# Substitutions in a nanobody against a RelE/ParE family toxin

The starting design was a 118-residue nanobody modelled against a RelE/ParE family toxin from a type II toxin-antitoxin system, with all three CDR loops resting on a surface of helices and strands.

Target sequence: MCAIGVHSQGMALFHFIETSIFTAQVKELLTDDEYRELQRRLIDNPETGDLMEGTGGARKVRHGARGKGKSGGVRAIYYYAKQDGQIFMLVIYPKSEQDNLSKAQRNALKSIIKELDDGS

Starting nanobody: QVQLVESGGGLVQPGGSLRLSCAASGFNILDYLMIWVRQAPGKGPEWIAYILLDVPIIRDDSTKGRFTISRDNAKNTLYLQMTSLKPEDTALYYCAREKLFGGTIDYRGPGTQVTVSS

Predicted starting complex, target first:
Amino acid sequence: MCAIGVHSQGMALFHFIETSIFTAQVKELLTDDEYRELQRRLIDNPETGDLMEGTGGARKVRHGARGKGKSGGVRAIYYYAKQDGQIFMLVIYPKSEQDNLSKAQRNALKSIIKELDDGS
Amino acid sequence: QVQLVESGGGLVQPGGSLRLSCAASGFNILDYLMIWVRQAPGKGPEWIAYILLDVPIIRDDSTKGRFTISRDNAKNTLYLQMTSLKPEDTALYYCAREKLFGGTIDYRGPGTQVTVSS
Repeated sequence: MCAIGVHSQGMALFHFIETSIFTAQVKELLTDDEYRELQRRLIDNPETGDLMEGTGGARKVRHGARGKGKSGGVRAIYYYAKQDGQIFMLVIYPKSEQDNLSKAQRNALKSIIKELDDGS
Repeated sequence: QVQLVESGGGLVQPGGSLRLSCAASGFNILDYLMIWVRQAPGKGPEWIAYILLDVPIIRDDSTKGRFTISRDNAKNTLYLQMTSLKPEDTALYYCAREKLFGGTIDYRGPGTQVTVSS
């Protein structure tokens, strides 16, 4: 039942799964070291991000982006599938582009997360 | 049942503007990763722009600042606003739904031709 992924040293048992848009965005927004630190934060506590109401479990976490000149940092939206030990990295964006998701966007996140839980 | 239909292409002079539309049916575009791709004759496809949860990305540096991806959820329609068009922008432009993981297209439209020429 465990997802196995090693993104840090030691006994990490989490599997990071990235959307294609997240993969492209993170290369633009974070240095490799900054992204490794974000992953380490999530390994240490997958529930560190704030739960987003109405999404079925999506979380938003803030992270520094000084190496890429993002003085306000970035926001990453992810889903922690606790039973499987999987962390789905969905989108990442600079603070200046979006503060909060609308109700419609939160409903769309709920639909996405339901597909992830159903194994699709 | 899933269908994507592009429109808004045509012949335009350098420096001009066009707005491409992509009408979707059979699914709600807000729920999916939507992209614009262009392909010029004899060249491979070029991923121009992505949008998920209204978070847009313009992928290509040469179109950054000139192209904007957006959508209208009430009309279930994706847009590509193009300005300051150049002859090298000449291509078939199509919208697509991309799988969230792996970067593969599961549905695409037939495309709309954009030709930038004097």

With each chain numbered sequentially, CDR1 lay against the target helix bearing Ala108. CDR2 covered target Ile21, Val91 and Tyr93 and hydrogen-bonded to target Gln105. In CDR3, Glu98 hydrogen-bonded to target Ser20, while Phe101 sat among target Ile17, Phe88 and Leu116. All structures and outcomes came from computational predictions, and none was measured.

## Round 1: Leu53 to Ile, Leu100 to Phe

Changing nanobody Leu53 to Ile and Leu100 to Phe weakened predicted binding. Ile53 kept the backbone hydrogen bond to target Gln105 but lost target Ala108, and position 100 moved from target Thr19 to Ile112. Both positions stayed hydrophobic, suggesting a problem of shape.

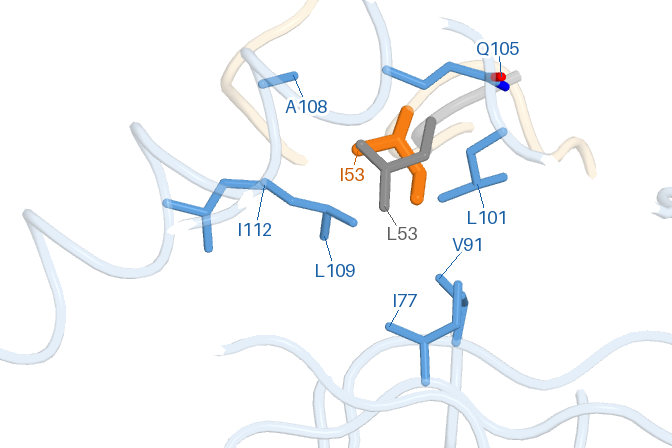
Leu53 to Ile, with the old side chain gray, the new one orange, and target residues including Gln105, Ala108 and Leu109 blue. Only one of the repeated predictions is pictured each time, with dashes for its possible hydrogen bonds; the text counts only contacts that most of the models share.

## Round 2: Leu53 to Arg, Glu98 to Arg

Following Leu53 to Arg and Glu98 to Arg, the target was predicted to be bound far worse than by the current lead. The variant could not be placed reliably. Arginine may suit neither the nonpolar patch at target Ala108 and Leu109 nor glutamate's role as hydrogen-bond acceptor for target Ser20.

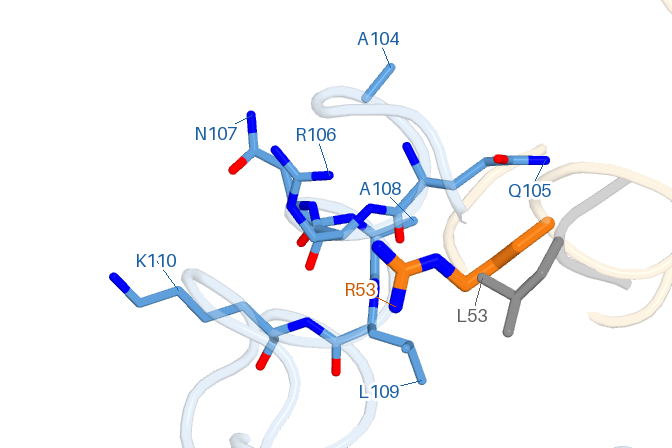
Leu53 to Arg, overlaid on the earlier pose, near target Gln105, Ala108 and Leu109.

## Round 3: Leu52 to Val, Asp54 to Phe

Versus the current lead, Leu52 to Val with Asp54 to Phe bound far worse in the prediction, and its position was uncertain. The shorter valine may have fallen short of target Ile21 and Val91, while a phenyl ring could not replace aspartate's hydrogen bond to target Gln105.

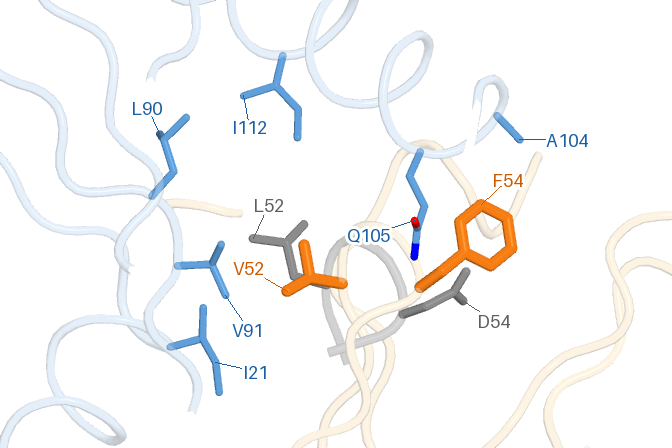
Leu52 to Val and Asp54 to Phe near target Ile21, Val91 and Gln105.

## Round 4: Leu30 to Trp, Leu52 to Ile, Phe101 to Tyr

These three substitutions greatly weakened predicted binding, leaving no dependable model of the complex. The original residues had touched target Ala108, Val91 and Phe88, respectively, among others. With packing altered in every CDR at once, the cause could not be located.

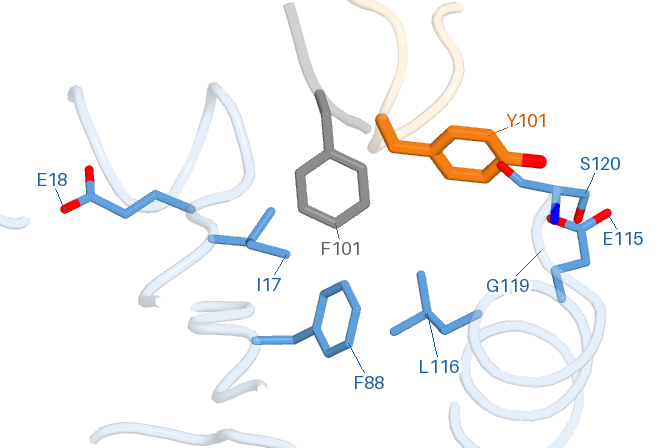
Phe101 to Tyr, overlaid on the earlier pose, near target Ile17, Phe88 and Leu116.

## Round 5: Asn28 to Ser, Asp31 to Asn

After Asn28 to Ser and Asp31 to Asn, the target was expected to be bound about as well as by the current lead, which was retained. Position 28 had no stable target contact either way, and Asn31 still rested on target Ala108, suggesting that the charge was dispensable.

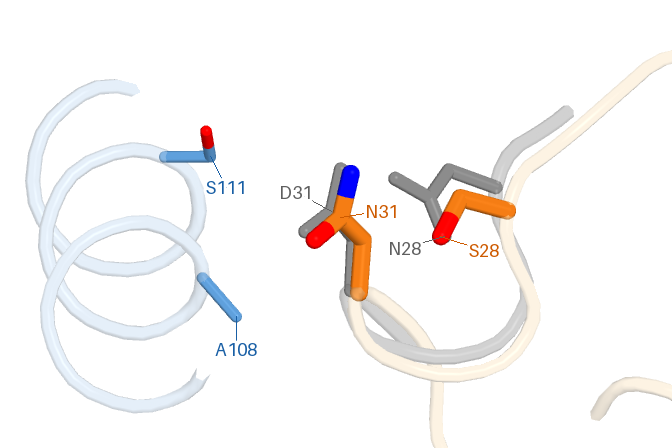
Asn28 to Ser and Asp31 to Asn, with target Ala108 and Ser111.

## Round 6: Leu30 to His, Arg59 to Ile

Compared with the current lead, Leu30 to His with Arg59 to Ile was predicted to bind worse. His30 kept target Ala108 but lost Ala104, perhaps because a polar ring matched these alanines poorly. Ile59 only grazed target Ala24, whereas arginine had made no consistent contact.

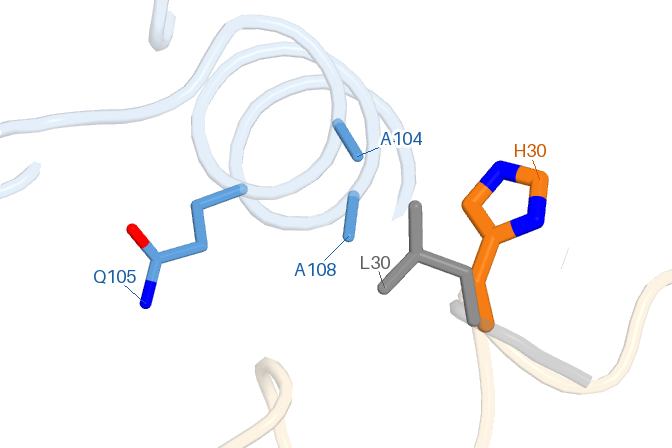
Leu30 to His beside target Ala104, Gln105 and Ala108.

## Round 7: Asp31 to Met, Glu98 to Arg

Asp31 to Met with Glu98 to Arg sharply weakened computed binding, and no reliable arrangement emerged. The two acids had contacted target Ala108 and Ser20, respectively. As in round 2, losing glutamate's hydrogen bond was a plausible cause, although Arg98 was not tested alone.

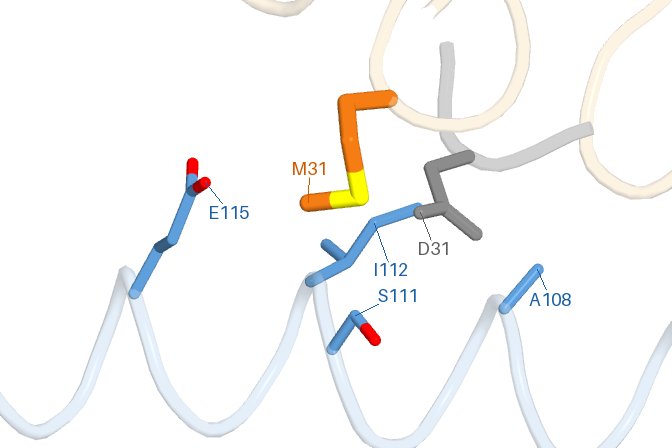
Asp31 to Met near target Ala108, Ser111 and Ile112.

## Round 8: Asp31 to Phe, Asp54 to Leu, Leu100 to Trp

Following these substitutions, predicted binding was far worse than for the current lead, with the placement unresolved. Larger side chains may have crowded target Ala108 and Thr19, and Leu54 lacked a polar group for target Gln105.

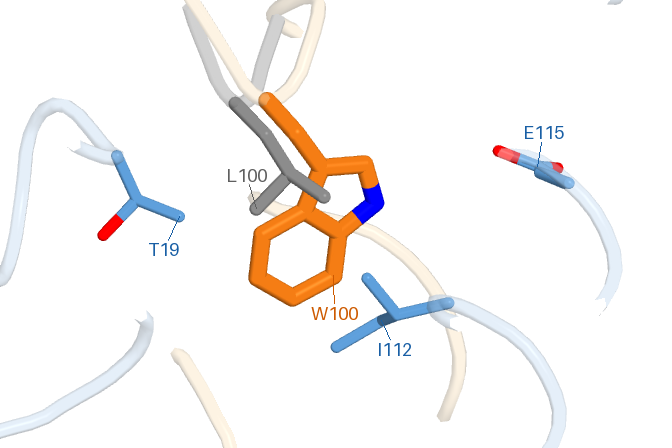
Leu100 to Trp near target Thr19, Ile112 and Glu115.

## Round 9: Leu30 to Gly, Leu53 to Arg

Against the current lead, Leu30 to Gly with Leu53 to Arg was computed to bind far worse. Its contacts were too uncertain to read. Both leucines had covered the target helix around Ala108, so removing one side chain and charging the other probably undermined that hydrophobic contact.

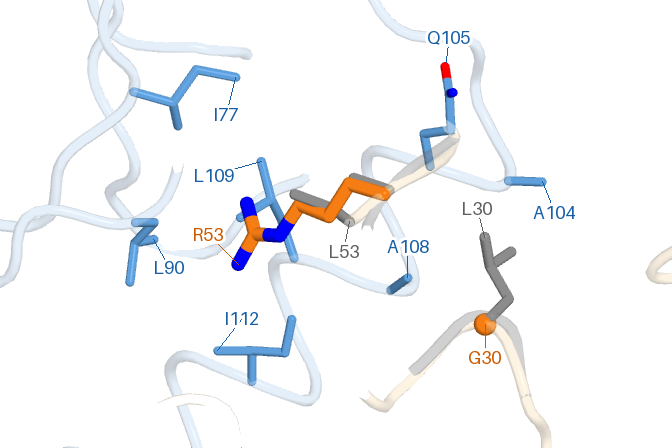
Leu30 to Gly and Leu53 to Arg, overlaid on the earlier pose, near target Ala104, Ala108 and Leu109.

## Round 10: Asp31 to Ser, Pro56 to Phe

Asp31 to Ser with Pro56 to Phe greatly strengthened predicted binding, and this variant became the current lead. Ser31 stayed on target Ala108. Position 56, previously without a stable contact, gained a backbone hydrogen bond to target Gln25, and neighbouring Val55 reached target Val91. Proline restricts the backbone and lacks an amide hydrogen, so replacing it may have let CDR2 settle better, although Ser31 could also have contributed.

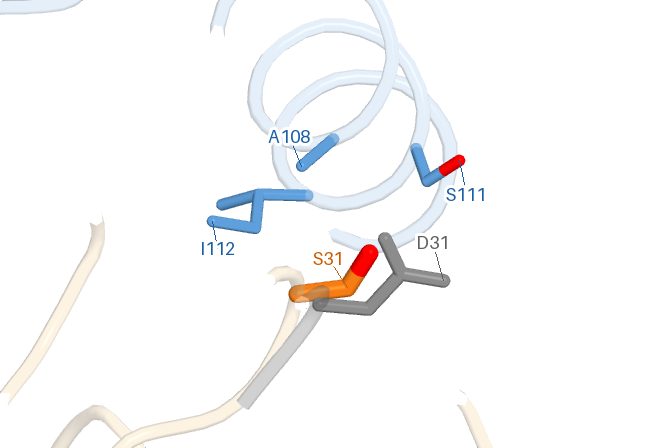
Asp31 to Ser beside target Ala108, Ser111 and Ile112.

## Round 11: Tyr50 to Ala, Glu98 to Asp, Leu100 to Tyr

With these substitutions, the target was predicted to be bound worse than by the current lead. Ala50 lost most of tyrosine's packing against target Ser20 and Ile21, and Asp98 lost the hydrogen bond to that serine, probably both for lack of reach. Tyr100 exchanged packing on target Thr19 and Ile112 for glancing contacts.

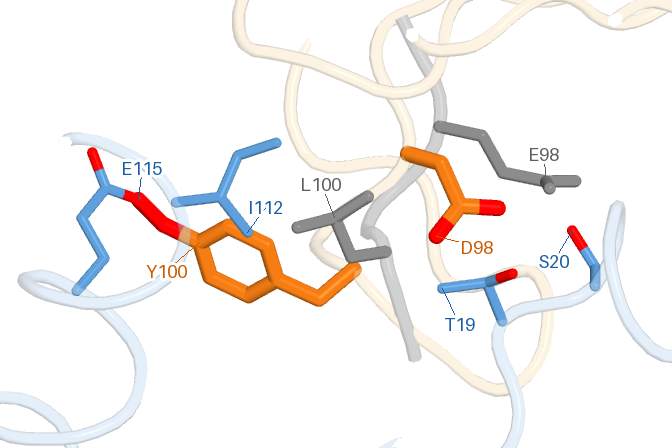
Glu98 to Asp and Leu100 to Tyr near target Thr19, Ser20 and Ile112.

## Round 12: Phe56 to His, Gly102 to Ser

Versus the current lead, Phe56 to His with Gly102 to Ser bound about equally well in the model and was not adopted. His56 lost the backbone bond to target Gln25, Ser102 lost faint contacts with the target's N-terminus, and nanobody Ile57 left target Ala24. Neither that bond nor the phenyl ring appeared essential.

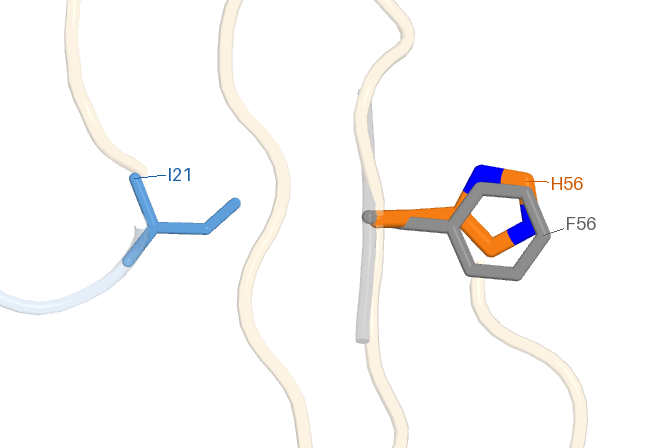
Phe56 to His beside target Ile21.

## Round 13: Ile57 to Phe, Gly102 to Ser

Ile57 to Phe with Gly102 to Ser strengthened predicted binding, and both were carried forward. Phe57 kept target Ala24 and Gln25 and added Ile21 and Glu28, suggesting that a broad ring covered this helix face better. Position 102 remained marginal. Elsewhere, target Glu28 traded a salt bridge with nanobody Lys64 for a backbone hydrogen bond with nanobody Asp60, and CDR1 lost its packing on target Ala108.

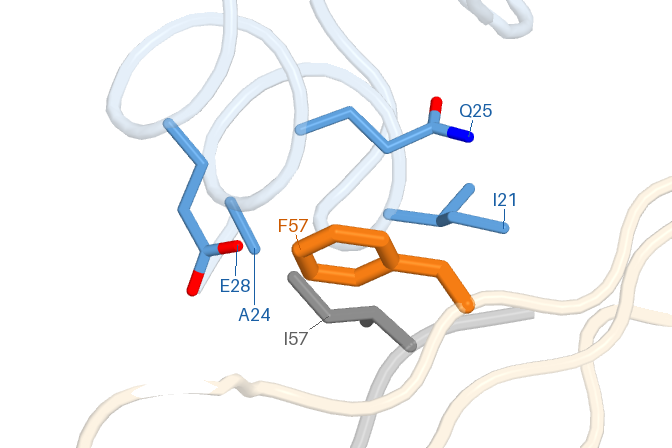
Ile57 to Phe against target Ile21, Ala24, Gln25 and Glu28.

## Round 14: Asn28 to Pro, Tyr50 to Met, Val55 to Ile

Following these substitutions, the target was expected to be bound better than by the current lead, and all three were kept. Met50 held target Ser20 and Ile21 but gave up Ala24, which nanobody framework Trp47 now touched. Ile55 retained target Val91 and Tyr93, possibly filling that space more fully. Pro28 had no stable contact but may have stiffened CDR1, where Leu30 regained target Ala108. The contributions could not be separated.

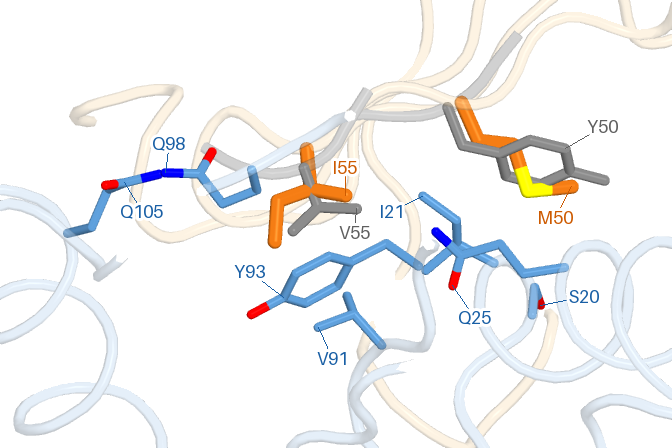
Tyr50 to Met and Val55 to Ile near target Ser20, Ile21, Val91 and Tyr93.

## Round 15: Leu52 to Phe, Phe101 to Tyr

Relative to the current lead, Leu52 to Phe with Phe101 to Tyr was predicted to bind worse. Phe52 added target Leu90 and Ile112, and Tyr101 added a backbone hydrogen bond with target Cys2, while nanobody Leu100 lost target Ile112. These contacts, mostly gains, did not explain the decline.

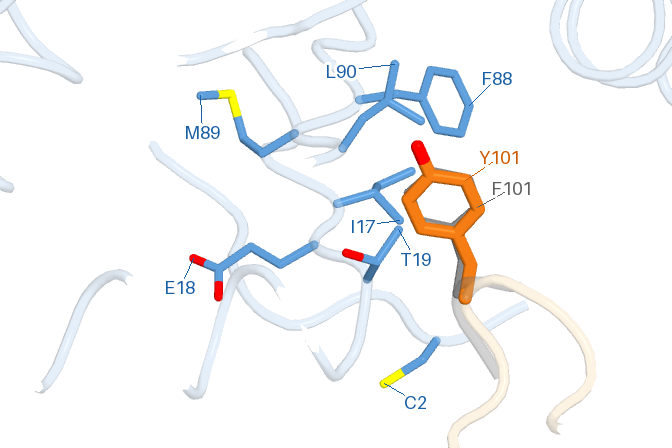
Phe101 to Tyr among target Cys2, Ile17, Phe88 and Leu90.

## Round 16: Met50 to Tyr, Ile55 to Val, Phe57 to Ile

Restoring these three starting residues weakened computed binding. Tyr50 lost target Ser20 and Ile57 lost target Ile21, while Val55 kept its partners. Nanobody Trp47 and Leu53 also lost packing. Hydrogen bonds to target Gln25 and Gln105 and the salt bridge to target Glu28 returned, suggesting that packing mattered more here than these polar links.

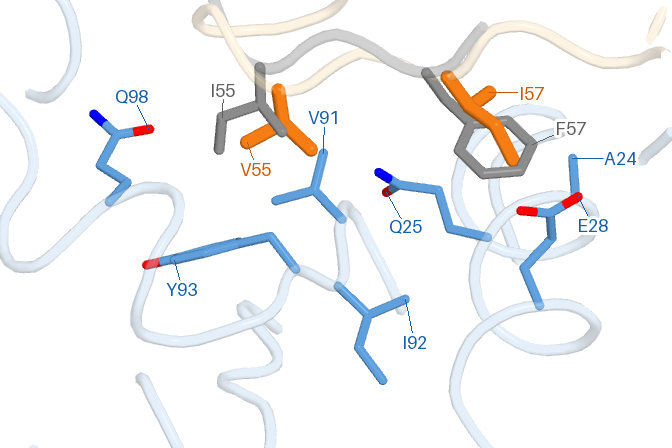
Ile55 to Val and Phe57 to Ile near target Ala24, Gln25, Val91 and Tyr93.

## Round 17: Tyr32 to Leu, Leu53 to Tyr

After Tyr32 to Leu and Leu53 to Tyr, predicted binding was far worse than for the current lead. Position 32 lost a faint contact with target Glu115. Tyr53 still lay on target Ala108, Leu109 and Ile112 but lost the backbone hydrogen bond to target Gln105, perhaps because the ring displaced the loop.

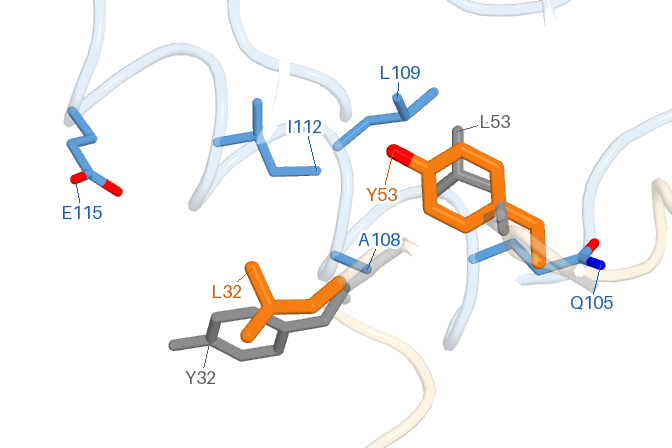
Tyr32 to Leu and Leu53 to Tyr near target Gln105, Ile112 and Glu115.

## Round 18: Ser102 to Leu, Gly103 to His

Versus the current lead, Ser102 to Leu with Gly103 to His was modelled to bind about equally well and was not kept. Position 102 stayed unengaged. Where glycine had only brushed the surface, His103 hydrogen-bonded to the backbone of target Glu18 and lay against target Thr19 and Ser20, without evident benefit.

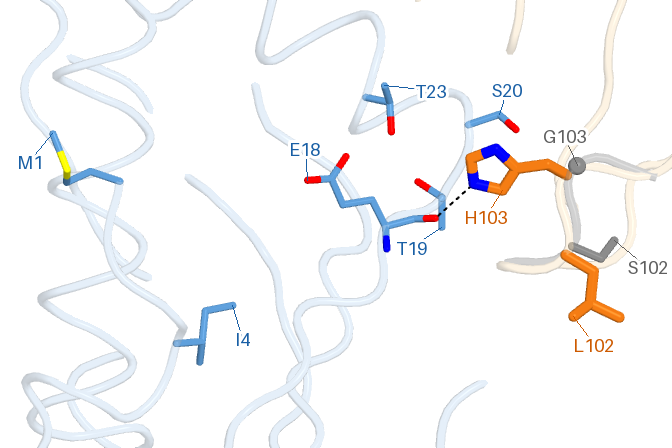
Ser102 to Leu and Gly103 to His near target Glu18, Thr19 and Ser20.

## Round 19: Ser31 to Met, Leu52 to Trp

Ser31 to Met with Leu52 to Trp weakened predicted binding. Met31 stayed on target Ala108. Trp52 kept target Val91, left Ile21 and reached Leu90, Leu109 and Ile112, while nanobody Leu53 lost target Ala108 and Ile112. The indole may have competed with its neighbour for space.

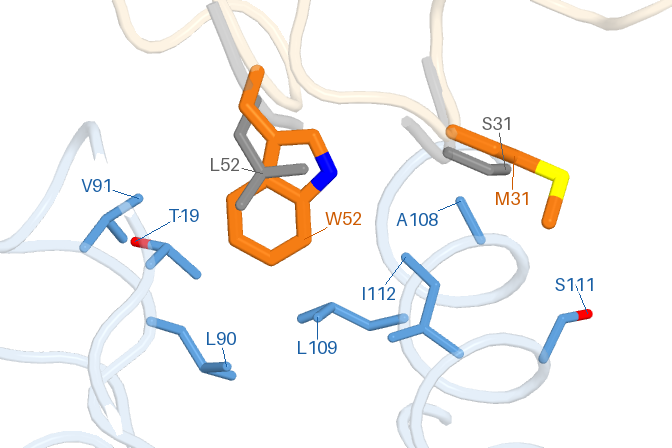
Ser31 to Met and Leu52 to Trp near target Val91, Ala108 and Ile112.

## The final design

The best design came from round 14, and its predicted binding was far better than the starting design's. Its confidently modelled complex carried Asn28 to Pro, Asp31 to Ser, Tyr50 to Met, Val55 to Ile, Pro56 to Phe, Ile57 to Phe and Gly102 to Ser.

Final nanobody: QVQLVESGGGLVQPGGSLRLSCAASGFPILSYLMIWVRQAPGKGPEWIAMILLDIFFIRDDSTKGRFTISRDNAKNTLYLQMTSLKPEDTALYYCAREKLFSGTIDYRGPGTQVTVSS

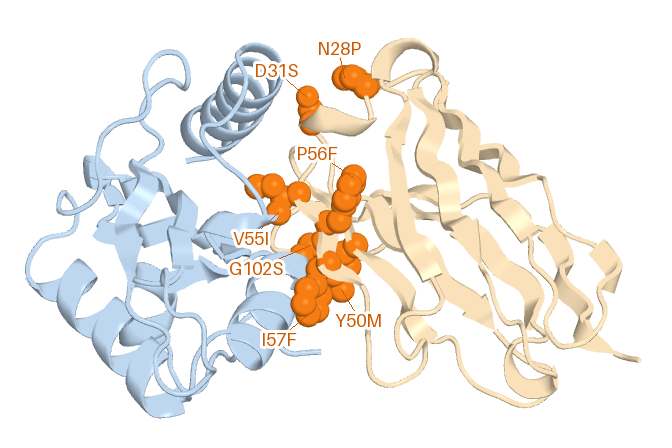
The final complex, with the target pale blue, the nanobody pale orange and substituted side chains as orange spheres.

## What the predictions favored

The predictions favored a closely fitted, hydrophobic CDR2: Met50 and Leu52 around target Ile21, Ile55 on target Val91 and Tyr93, and aromatic Phe57 along the target helix from Ile21 to Glu28. Nanobody Leu30 and Leu53 covered the helix around target Ala108, with the Leu53 backbone bonded to target Gln105. In CDR3, the favored designs kept Glu98 reaching target Ser20, Leu100 on target Thr19 and Ile112, and Phe101 among target Ile17, Phe88, Leu90 and Leu116.

Nanobody position 31 accepted small polar residues, position 56 accepted Phe or His in place of proline, and positions 28 and 102 were permissive. The predictions disfavored variants with arginine at 53 or 98, aromatic rings at 52, 53 or 100, tyrosine at 101, hydrophobic replacements for Asp54, or loss of Leu30. Because substitutions always came in groups, these preferences remained inferences, but fit appeared to matter more than added bulk or extra contacts.